Editing a nanobody against an actinomycete NIPSNAP family protein

An arginine on a strand of the target, a NIPSNAP family protein from Actinomycetes, met the starting nanobody in three ways: through packing, hydrogen bonds and a salt bridge. Around it, the site combined strand residues with a helix bearing both hydrophobic and charged side chains. All structures and outcomes described here were computed, and binding was never measured.

Target sequence: MITCVVEYVIDPSKIDAFERFGRRWMELVDLHGGTHHGYFLPAEGASDKALALFSFPSLAAYEEYRGLFGTDPGFIEADRIRDESGCVLRHERTFMRPMLPVRPEQ

Starting nanobody (VHH, 118 residues): EVQLQESGGGLVQAGGSLRLSCAASGSISKYLMVGWYRQAPGKQREVVAVIFSNGGTLYVDSVKGRFTISRDNAKNTVYLQMNSLKPEDTAVYYCNVEDRYTWKRGEWGKGTLVTVSS

Folding the sequences together gives this model.
Amino acid sequence: MITCVVEYVIDPSKIDAFERFGRRWMELVDLHGGTHHGYFLPAEGASDKALALFSFPSLAAYEEYRGLFGTDPGFIEADRIRDESGCVLRHERTFMRPMLPVRPEQ
Amino acid sequence: EVQLQESGGGLVQAGGSLRLSCAASGSISKYLMVGWYRQAPGKQREVVAVIFSNGGTLYVDSVKGRFTISRDNAKNTVYLQMNSLKPEDTAVYYCNVEDRYTWKRGEWGKGTLVTVSS
């Protein structure tokens, strides 16, 4: 399992658009073989920093997800929300090995 | 924009070994990852292995224990050591990078053909 960590610098005046973008992206990750762990938005401290974490069970699963960019209508729609609003000023990605809590079966 | 050139392919008998090279026109140490991919005739290109900027590696299950990805930052080169080759490993092999600060890959090269005969 591998976790993608995205550090965002956002335009704070566009937080509503960033939230719409993030909600859509969470749905798309879950739909396309990943598990989204959520978006983390400014509360105290820097007003322009956000964080998103999502995981894939394998390298192959990540590459399938990645291959949908620019062709899948859902990802194109999410890109449009981000790009037309200007809510994301820049981002940086890293990969981490997850160590997640084991949850009781729901 | 970095340019990548694959080499080291050829015809080999099952059980044999090959070492592929991915020579880059510039520094590869700044990329989030460098990966090897392969495409068999009539199939989609699929990932084989990646090496991250911190040296960590990941493999698809079909090559684990047989293939080793490595890099030499001084030569701007990434290698794929392929051992215990099987006929199903026959494909054109490509390398590519993924950027840390955008969602963009580099340009795909011509690849290098690996043919594994039984």

Residues are numbered sequentially along each chain, not by an antibody scheme. The binder's CDR3 lay against that arginine, target Arg93, and its neighbours His91 and Glu92. CDR2 covered target Ile2, Leu59 and Phe95, while target Glu63 and Arg66 faced the binder from the helix. Each design was made from the best design so far and compared with it.

Design 1 put glycine in place of Leu32, a CDR1 residue that rested against target Arg93 and Phe95. Predicted binding was essentially unchanged, and the edit was not kept. Glycine made no lasting contact, but binder Met33 reached target Phe95 and binder Arg100 formed a salt bridge with target Glu92. These gains may have offset the missing side chain and the loss of several CDR3 hydrogen bonds.

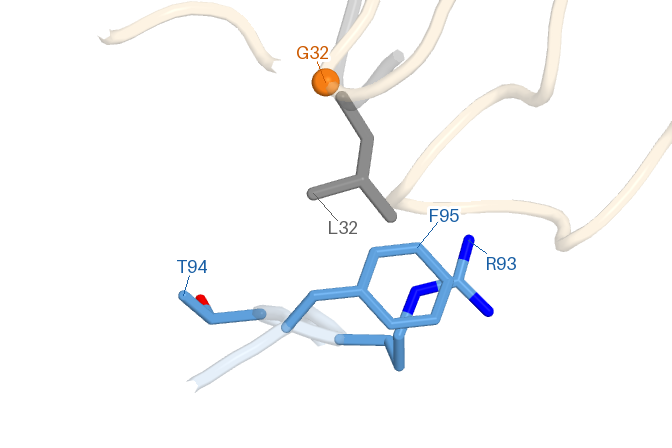
Glycine (new, orange) in place of Leu32 (old, gray), with target Arg93, Thr94 and Phe95 in blue. In every panel, a dashed line is a polar contact in that particular model; the discussion ignores those that don't recur across predictions.

Design 2 had isoleucine in place of Tyr101, which lay against target Glu92 in CDR3. It ranked worse and was dropped. Isoleucine only grazed target His91, and binder Asp99 and Thr102 lost their backbone hydrogen bonds to target Arg93, although binder Arg100 gained a salt bridge. A side chain that branches next to the backbone may have disturbed the loop's fit along the strand.

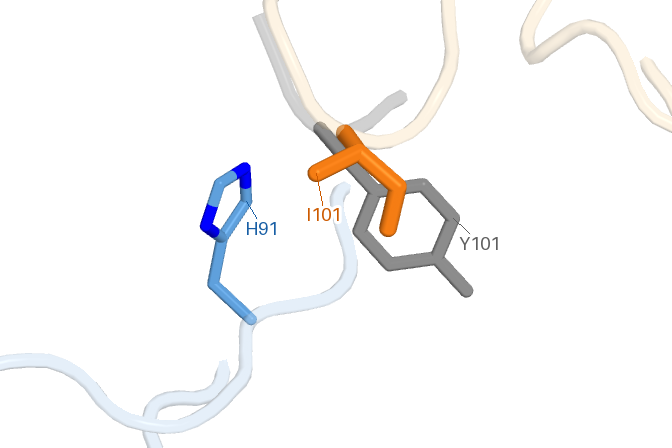
Isoleucine in place of Tyr101 near target His91, with the old binder laid onto the new pose.

Design 3 combined proline in place of Leu58 with leucine in place of Tyr59, both in CDR2. Binder Leu58 had contacted target Ile2 and Leu59, while the tyrosine only brushed the latter. The design ranked about level, so the starting sequence stayed. Proline retained target Leu59 but lost Ile2, and the new leucine made no steady contact, suggesting that neither original side chain was essential.

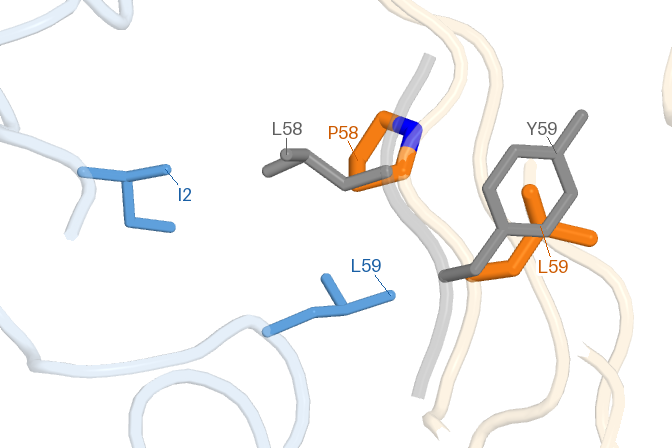
Proline in place of Leu58 and leucine in place of binder Tyr59, with target Ile2 and Leu59.

Design 4 carried serine in place of Leu58 and serine in place of Thr102. The leucine had sat against target Ile2 and Leu59, and the threonine's backbone had hydrogen-bonded to target Arg93. The predicted effect was positive, and both edits were carried forward. Binder Ser58 scarcely reached target Leu59, and Ser102 preserved the backbone bond. The contacts did not explain the gain, and neither edit could be credited alone.

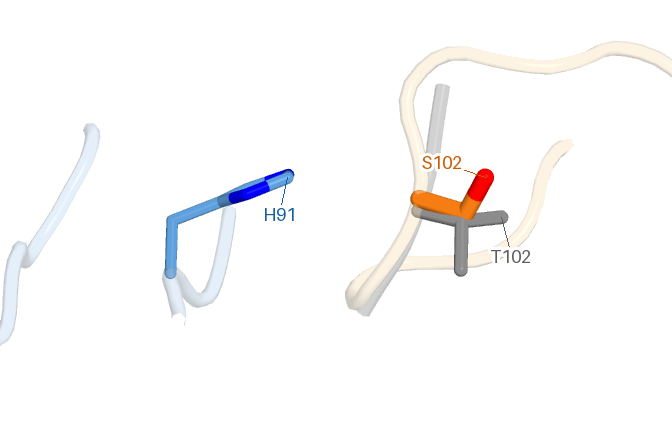
Serine in place of Thr102, with target His91.

Design 5 introduced leucine in place of Met33, a CDR1 residue then in contact with target Tyr62. The predicted effect was neutral, and methionine was retained. Leucine made only a glancing contact with target Phe95, and binder Tyr37 lost its hydrogen bond to target Glu63. Neither lost contact appeared decisive in this setting.

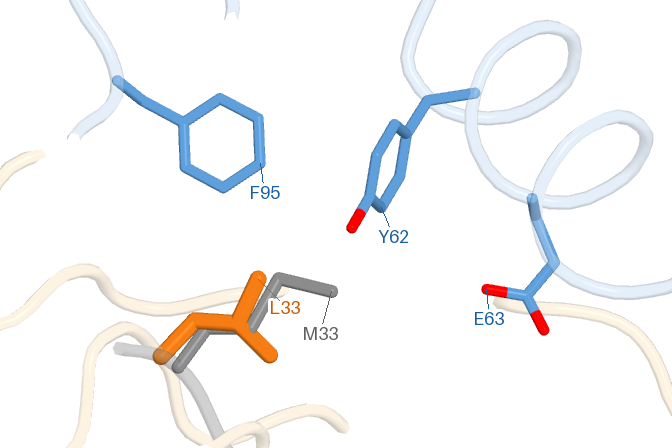
Leucine in place of Met33, with target Tyr62, Glu63 and Phe95.

Design 6 had isoleucine in place of Leu32, threonine in place of Tyr101 and tryptophan in place of Arg105. On the target, the leucine had covered Arg93, Thr94 and Phe95, the tyrosine had touched Glu92, and the arginine had formed a salt bridge with Glu63 close to Arg66. Predicted binding was sharply reduced, and the edits were discarded. Isoleucine kept the leucine's contacts, but threonine only skimmed target His91, and tryptophan leaned on target Arg66 with no salt bridge. Packing against target Tyr62 and Glu63 was also lost elsewhere. Threonine branches as isoleucine does and may have repeated the problem of design 2, though the bulky tryptophan could also have contributed.

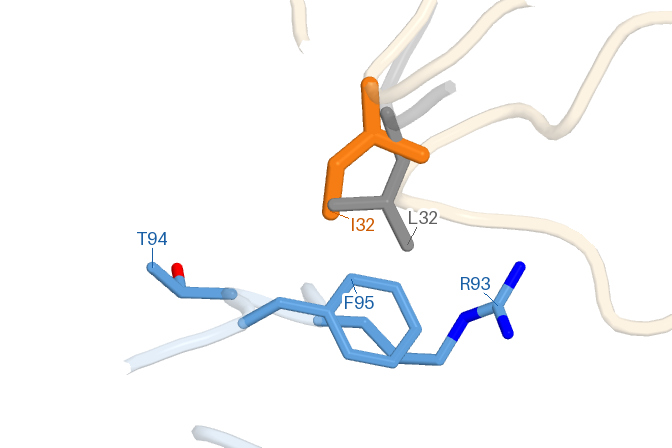
Isoleucine in place of Leu32, with target Arg93, Thr94 and Phe95.

Design 7 put leucine in place of Phe52, whose ring in CDR2 met target Ile2 and Phe95. This edit was predicted to improve binding and was kept. Leucine contacted target Leu59 and Phe95. Binder Met33 gained packing against target Glu63 and Phe95, and binder Val50 against Glu63, while binder Leu32, Tyr37 and Val47 gave up some of theirs. The smaller hydrophobic side chain probably let this face of the nanobody settle into a better fit.

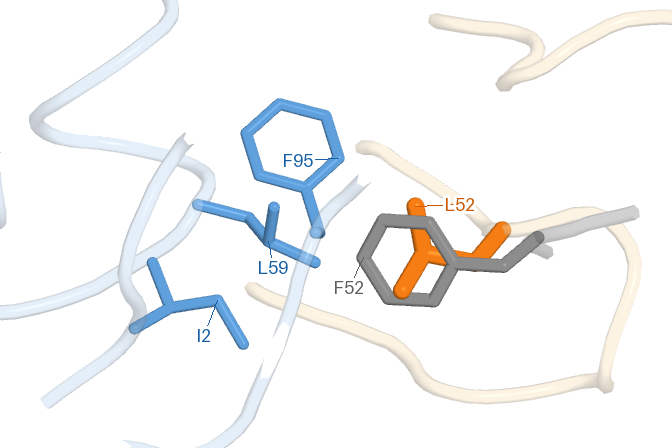
Leucine in place of Phe52, with target Ile2, Leu59 and Phe95.

Design 8 brought together aspartate in place of Gly56, lysine in place of Tyr101 and asparagine in place of Arg105. The glycine had no regular partner, the tyrosine lay on target Glu92, and the arginine paired with target Glu63 near the like charge of target Arg66. The design ranked better, and all three edits were carried forward. Aspartate lightly touched target Leu59, lysine maintained the packing on Glu92, and asparagine hydrogen-bonded to Arg66. Exchanging repulsion for a hydrogen bond may have outweighed the lost salt bridge, and lysine plausibly suited its acidic neighbour, but the contributions were not separated.

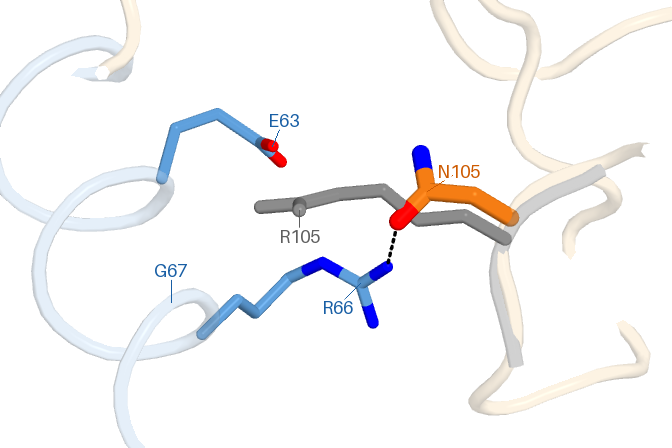
Asparagine in place of Arg105, with target Glu63, Arg66 and Gly67.

Design 9 had proline in place of Val50, which sat against target Leu59 and Glu63. Its ranking hardly moved, and valine stayed. Proline held both contacts and added target Ala60, while binder Met33 reached target Leu59. The extra packing at this end of the helix apparently brought no net benefit.

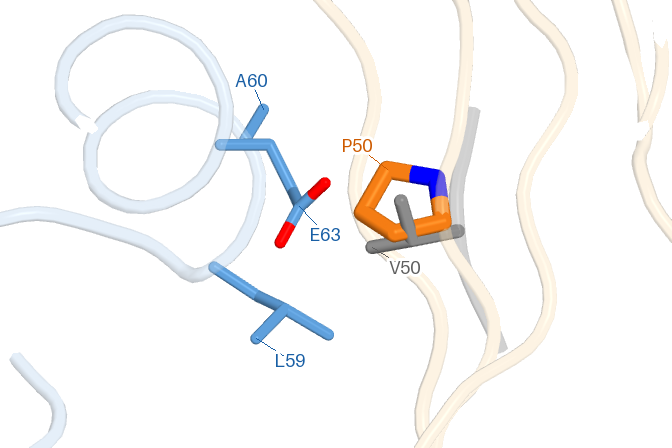
Proline in place of Val50, with target Leu59, Ala60 and Glu63.

Design 10 combined isoleucine in place of Val50, arginine in place of Tyr59 and tyrosine in place of Arg100. Binder Val50 had contacted target Leu59 and Glu63, and binder Tyr59 had grazed target Ala60. Binder Arg100 had rested on target Glu92 and hydrogen-bonded to the backbone of target Arg93. The predicted effect was strongly negative, and nothing was kept. The nanobody could not be placed reliably, so no contacts were available to explain the result. Crowding at position 50 or loss of the arginine's interactions with the strand were both possible causes.

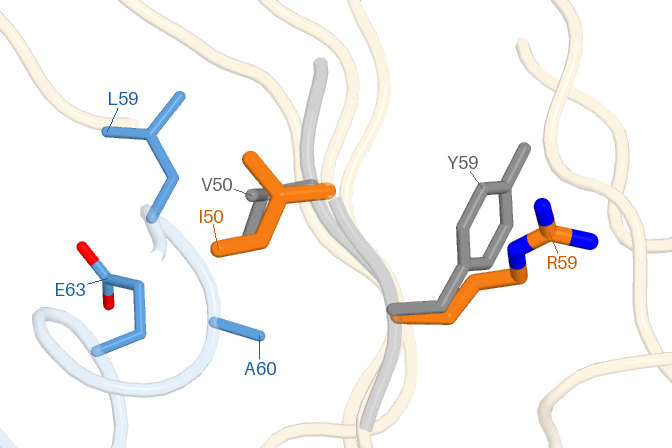
Isoleucine in place of Val50 and arginine in place of binder Tyr59, with target Leu59, Ala60 and Glu63.

Design 11 put phenylalanine in place of Trp103. This CDR3 tryptophan lay among target Val6, Tyr8, His91 and Arg93, with a hydrogen bond to His91 and another from its backbone to target Arg66. Predicted binding was about the same, and tryptophan was retained. Phenylalanine preserved the backbone bond and packed against target Arg82 and His91. A smaller aromatic ring therefore seemed sufficient, even without the hydrogen bond to the histidine.

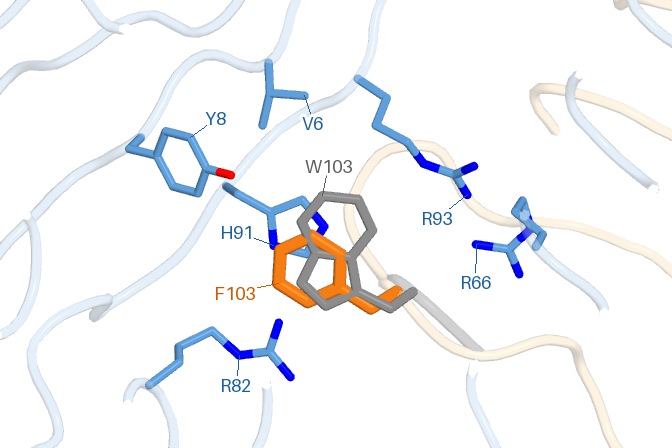
Phenylalanine in place of Trp103, with target Val6, Tyr8, Arg66, Arg82, His91 and Arg93.

Design 12 introduced methionine in place of Tyr59, which only just reached target Ala60. It ranked alongside the best design so far and was not adopted. Methionine made the same faint contact, as might be expected at the rim of an interface.

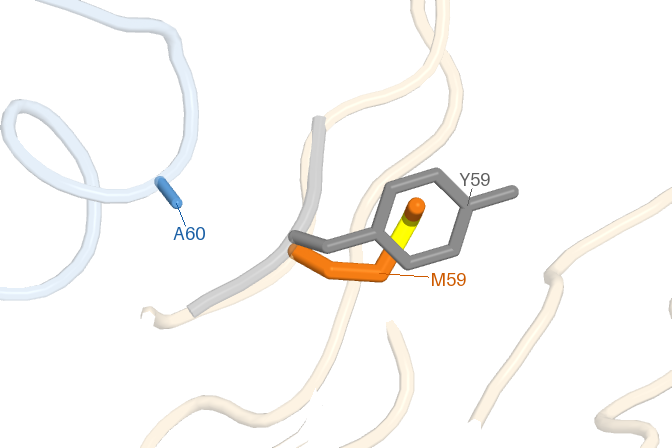
Methionine in place of binder Tyr59, with target Ala60.

Design 13 carried isoleucine in place of Leu52 and serine in place of Glu98. The leucine had touched target Leu59 and Phe95, and the glutamate had formed salt bridges with target Arg66 and Arg93 while lying near target Glu63. The predicted effect was neutral, and neither edit was kept. Isoleucine had the same partners as leucine, serine hydrogen-bonded to Arg93, and binder Tyr37 regained packing on Glu63. The new bond and relief of repulsion between the glutamates may have compensated for the salt bridges.

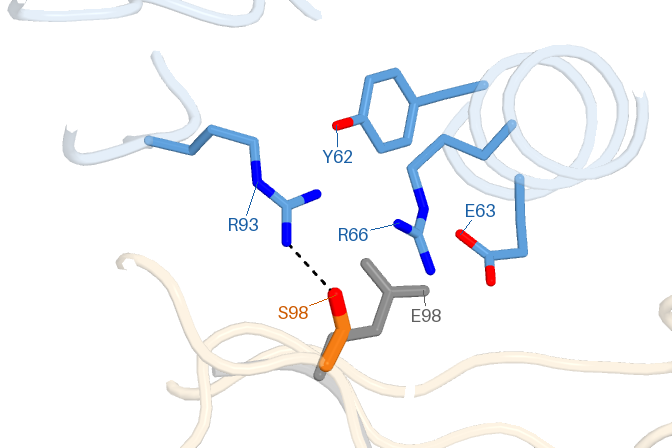
Serine in place of Glu98, with target Tyr62, Glu63, Arg66 and Arg93.

Design 14 had phenylalanine in place of Tyr59, serine in place of Arg100 and isoleucine in place of Asn105. On the target, the old residues had respectively brushed Ala60, engaged Glu92 and the Arg93 backbone, and hydrogen-bonded to Arg66. Together the edits were predicted to impair binding and were dropped. Phenylalanine remained peripheral. Serine kept the bond between the two backbones and hydrogen-bonded to Glu92, but lost the arginine's packing and its additional bond to Arg93. Isoleucine lay against Arg66 without a hydrogen bond. The losses at binder positions 100 and 105 were the likelier causes.

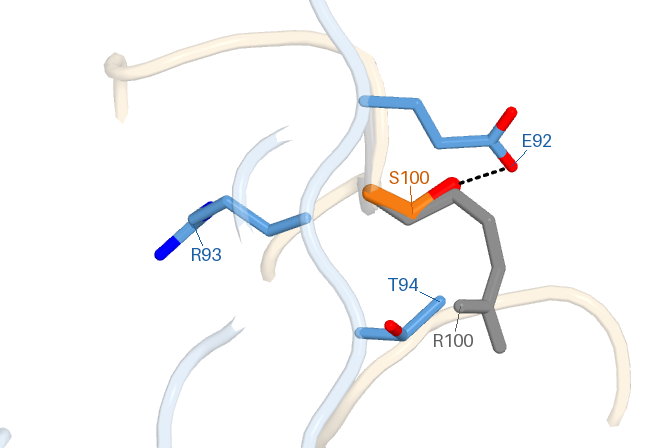
Serine in place of Arg100, with target Glu92, Arg93 and Thr94.

Design 15 combined leucine in place of Val50, arginine in place of Glu98 and lysine in place of Ser102. The valine had met target Leu59 and Glu63, the glutamate had bridged target Arg66 and Arg93, and the serine's backbone had bonded to Arg93. The design ranked far worse and was discarded. No dependable binding arrangement emerged. A positive charge between two target arginines was a plausible cause, although the other edits also added bulk.

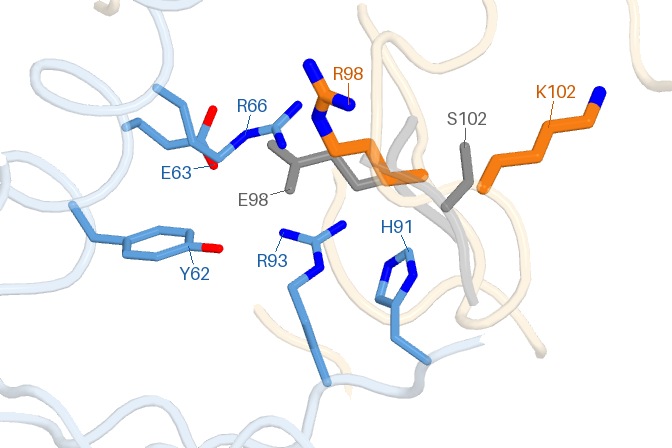
Arginine in place of Glu98 and lysine in place of Ser102, laid onto the earlier design's pose, with target Tyr62, Glu63, Arg66, His91 and Arg93.

Design 16 put isoleucine in place of Leu32, isoleucine in place of Met33 and tyrosine in place of Glu98. On the target, the leucine had contacted Arg93 and Phe95, the methionine Tyr62, Glu63 and Phe95, and the glutamate Arg66 and Arg93. Predicted binding was greatly reduced, and the edits were not kept. The nanobody's position was too uncertain to assign contacts. A large ring may have fitted poorly between the arginines, or isoleucine may have lacked the methionine's flexible reach.

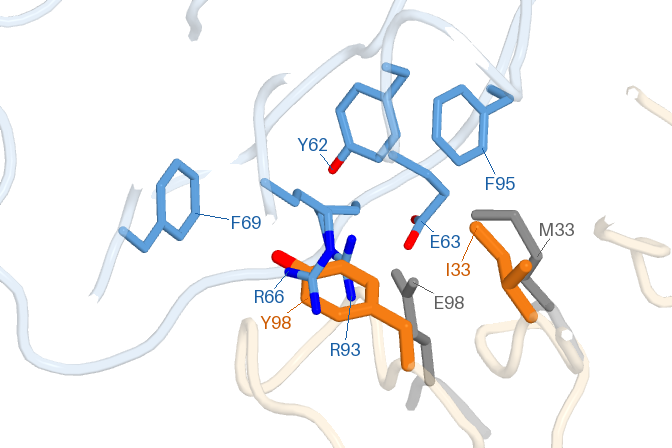
Tyrosine in place of Glu98 and isoleucine in place of Met33, laid onto the earlier design's pose, with target Tyr62, Glu63, Arg66, Phe69, Arg93 and Phe95.

Design 17 paired isoleucine in place of Leu32 with isoleucine in place of Leu52. Both leucines had touched target Phe95, with the first also on target Arg93 and the second on target Leu59. Predicted binding was effectively unchanged, and the leucines stayed. The isoleucines reproduced these contacts, which suggested that the large setbacks in designs 6 and 16 came mainly from edits outside position 32.

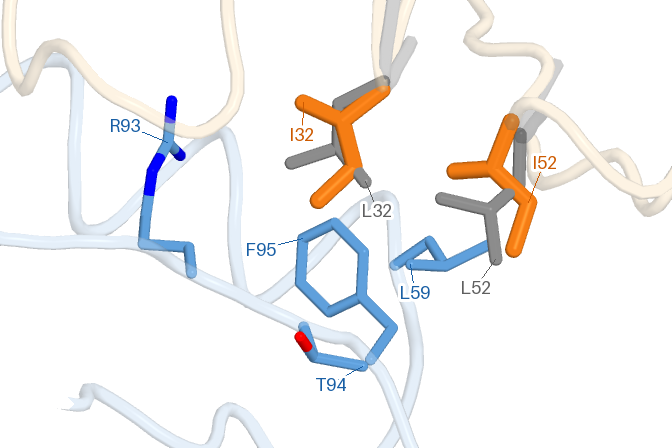
Isoleucine in place of both Leu32 and Leu52, with target Leu59, Arg93, Thr94 and Phe95.

The best design overall was design 8, which ranked far better than the start and had a confidently predicted interface. It carried leucine in place of Phe52, aspartate in place of Gly56, serine in place of Leu58, lysine in place of Tyr101, serine in place of Thr102 and asparagine in place of Arg105. In this complex, binder Ser58 lay against target Leu59 and Ala60 and hydrogen-bonded to the Ala60 backbone.

Final sequence: EVQLQESGGGLVQAGGSLRLSCAASGSISKYLMVGWYRQAPGKQREVVAVILSNGDTSYVDSVKGRFTISRDNAKNTVYLQMNSLKPEDTAVYYCNVEDRKSWKNGEWGKGTLVTVSS

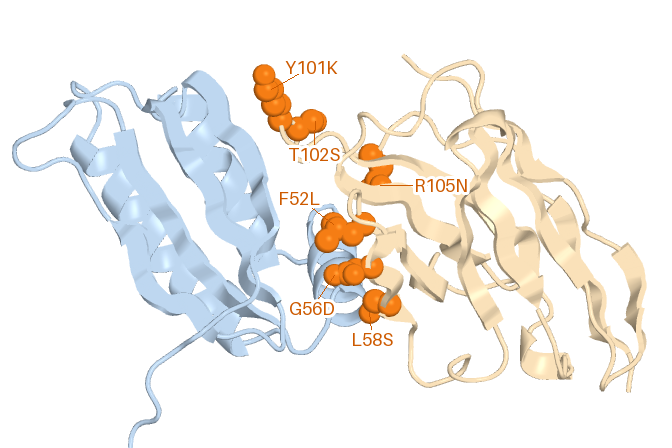
The whole final complex, with the target in pale blue, the binder in pale orange and side chains that differ from the start as orange spheres.

The predictions favored a binder whose CDR3 backbone, at positions 99, 100 and 102, hydrogen-bonded to target Arg93, with long side chains such as Arg100 and Lys101 lying over target Glu92. Either tryptophan or phenylalanine served at position 103, beside target His91. Near target Arg66 and Arg93, the favored residues were hydrogen-bond acceptors: glutamate or serine at 98 and asparagine at 105. Hydrophobic binder residues at 32, 33, 50 and 52 covered the patch around target Leu59 and Phe95, where the preference for leucine over phenylalanine at 52 was the only gain traced to a single edit. Serines at 58 and 102 were favored as a pair, while binder positions 32 and 59 tolerated some variety.

The predictions disfavored isoleucine at binder position 101, and possibly threonine as well. On the weaker evidence of combined edits, they also argued against arginine or tyrosine at 98, large hydrophobic residues at 105, replacing Arg100 and enlarging Val50.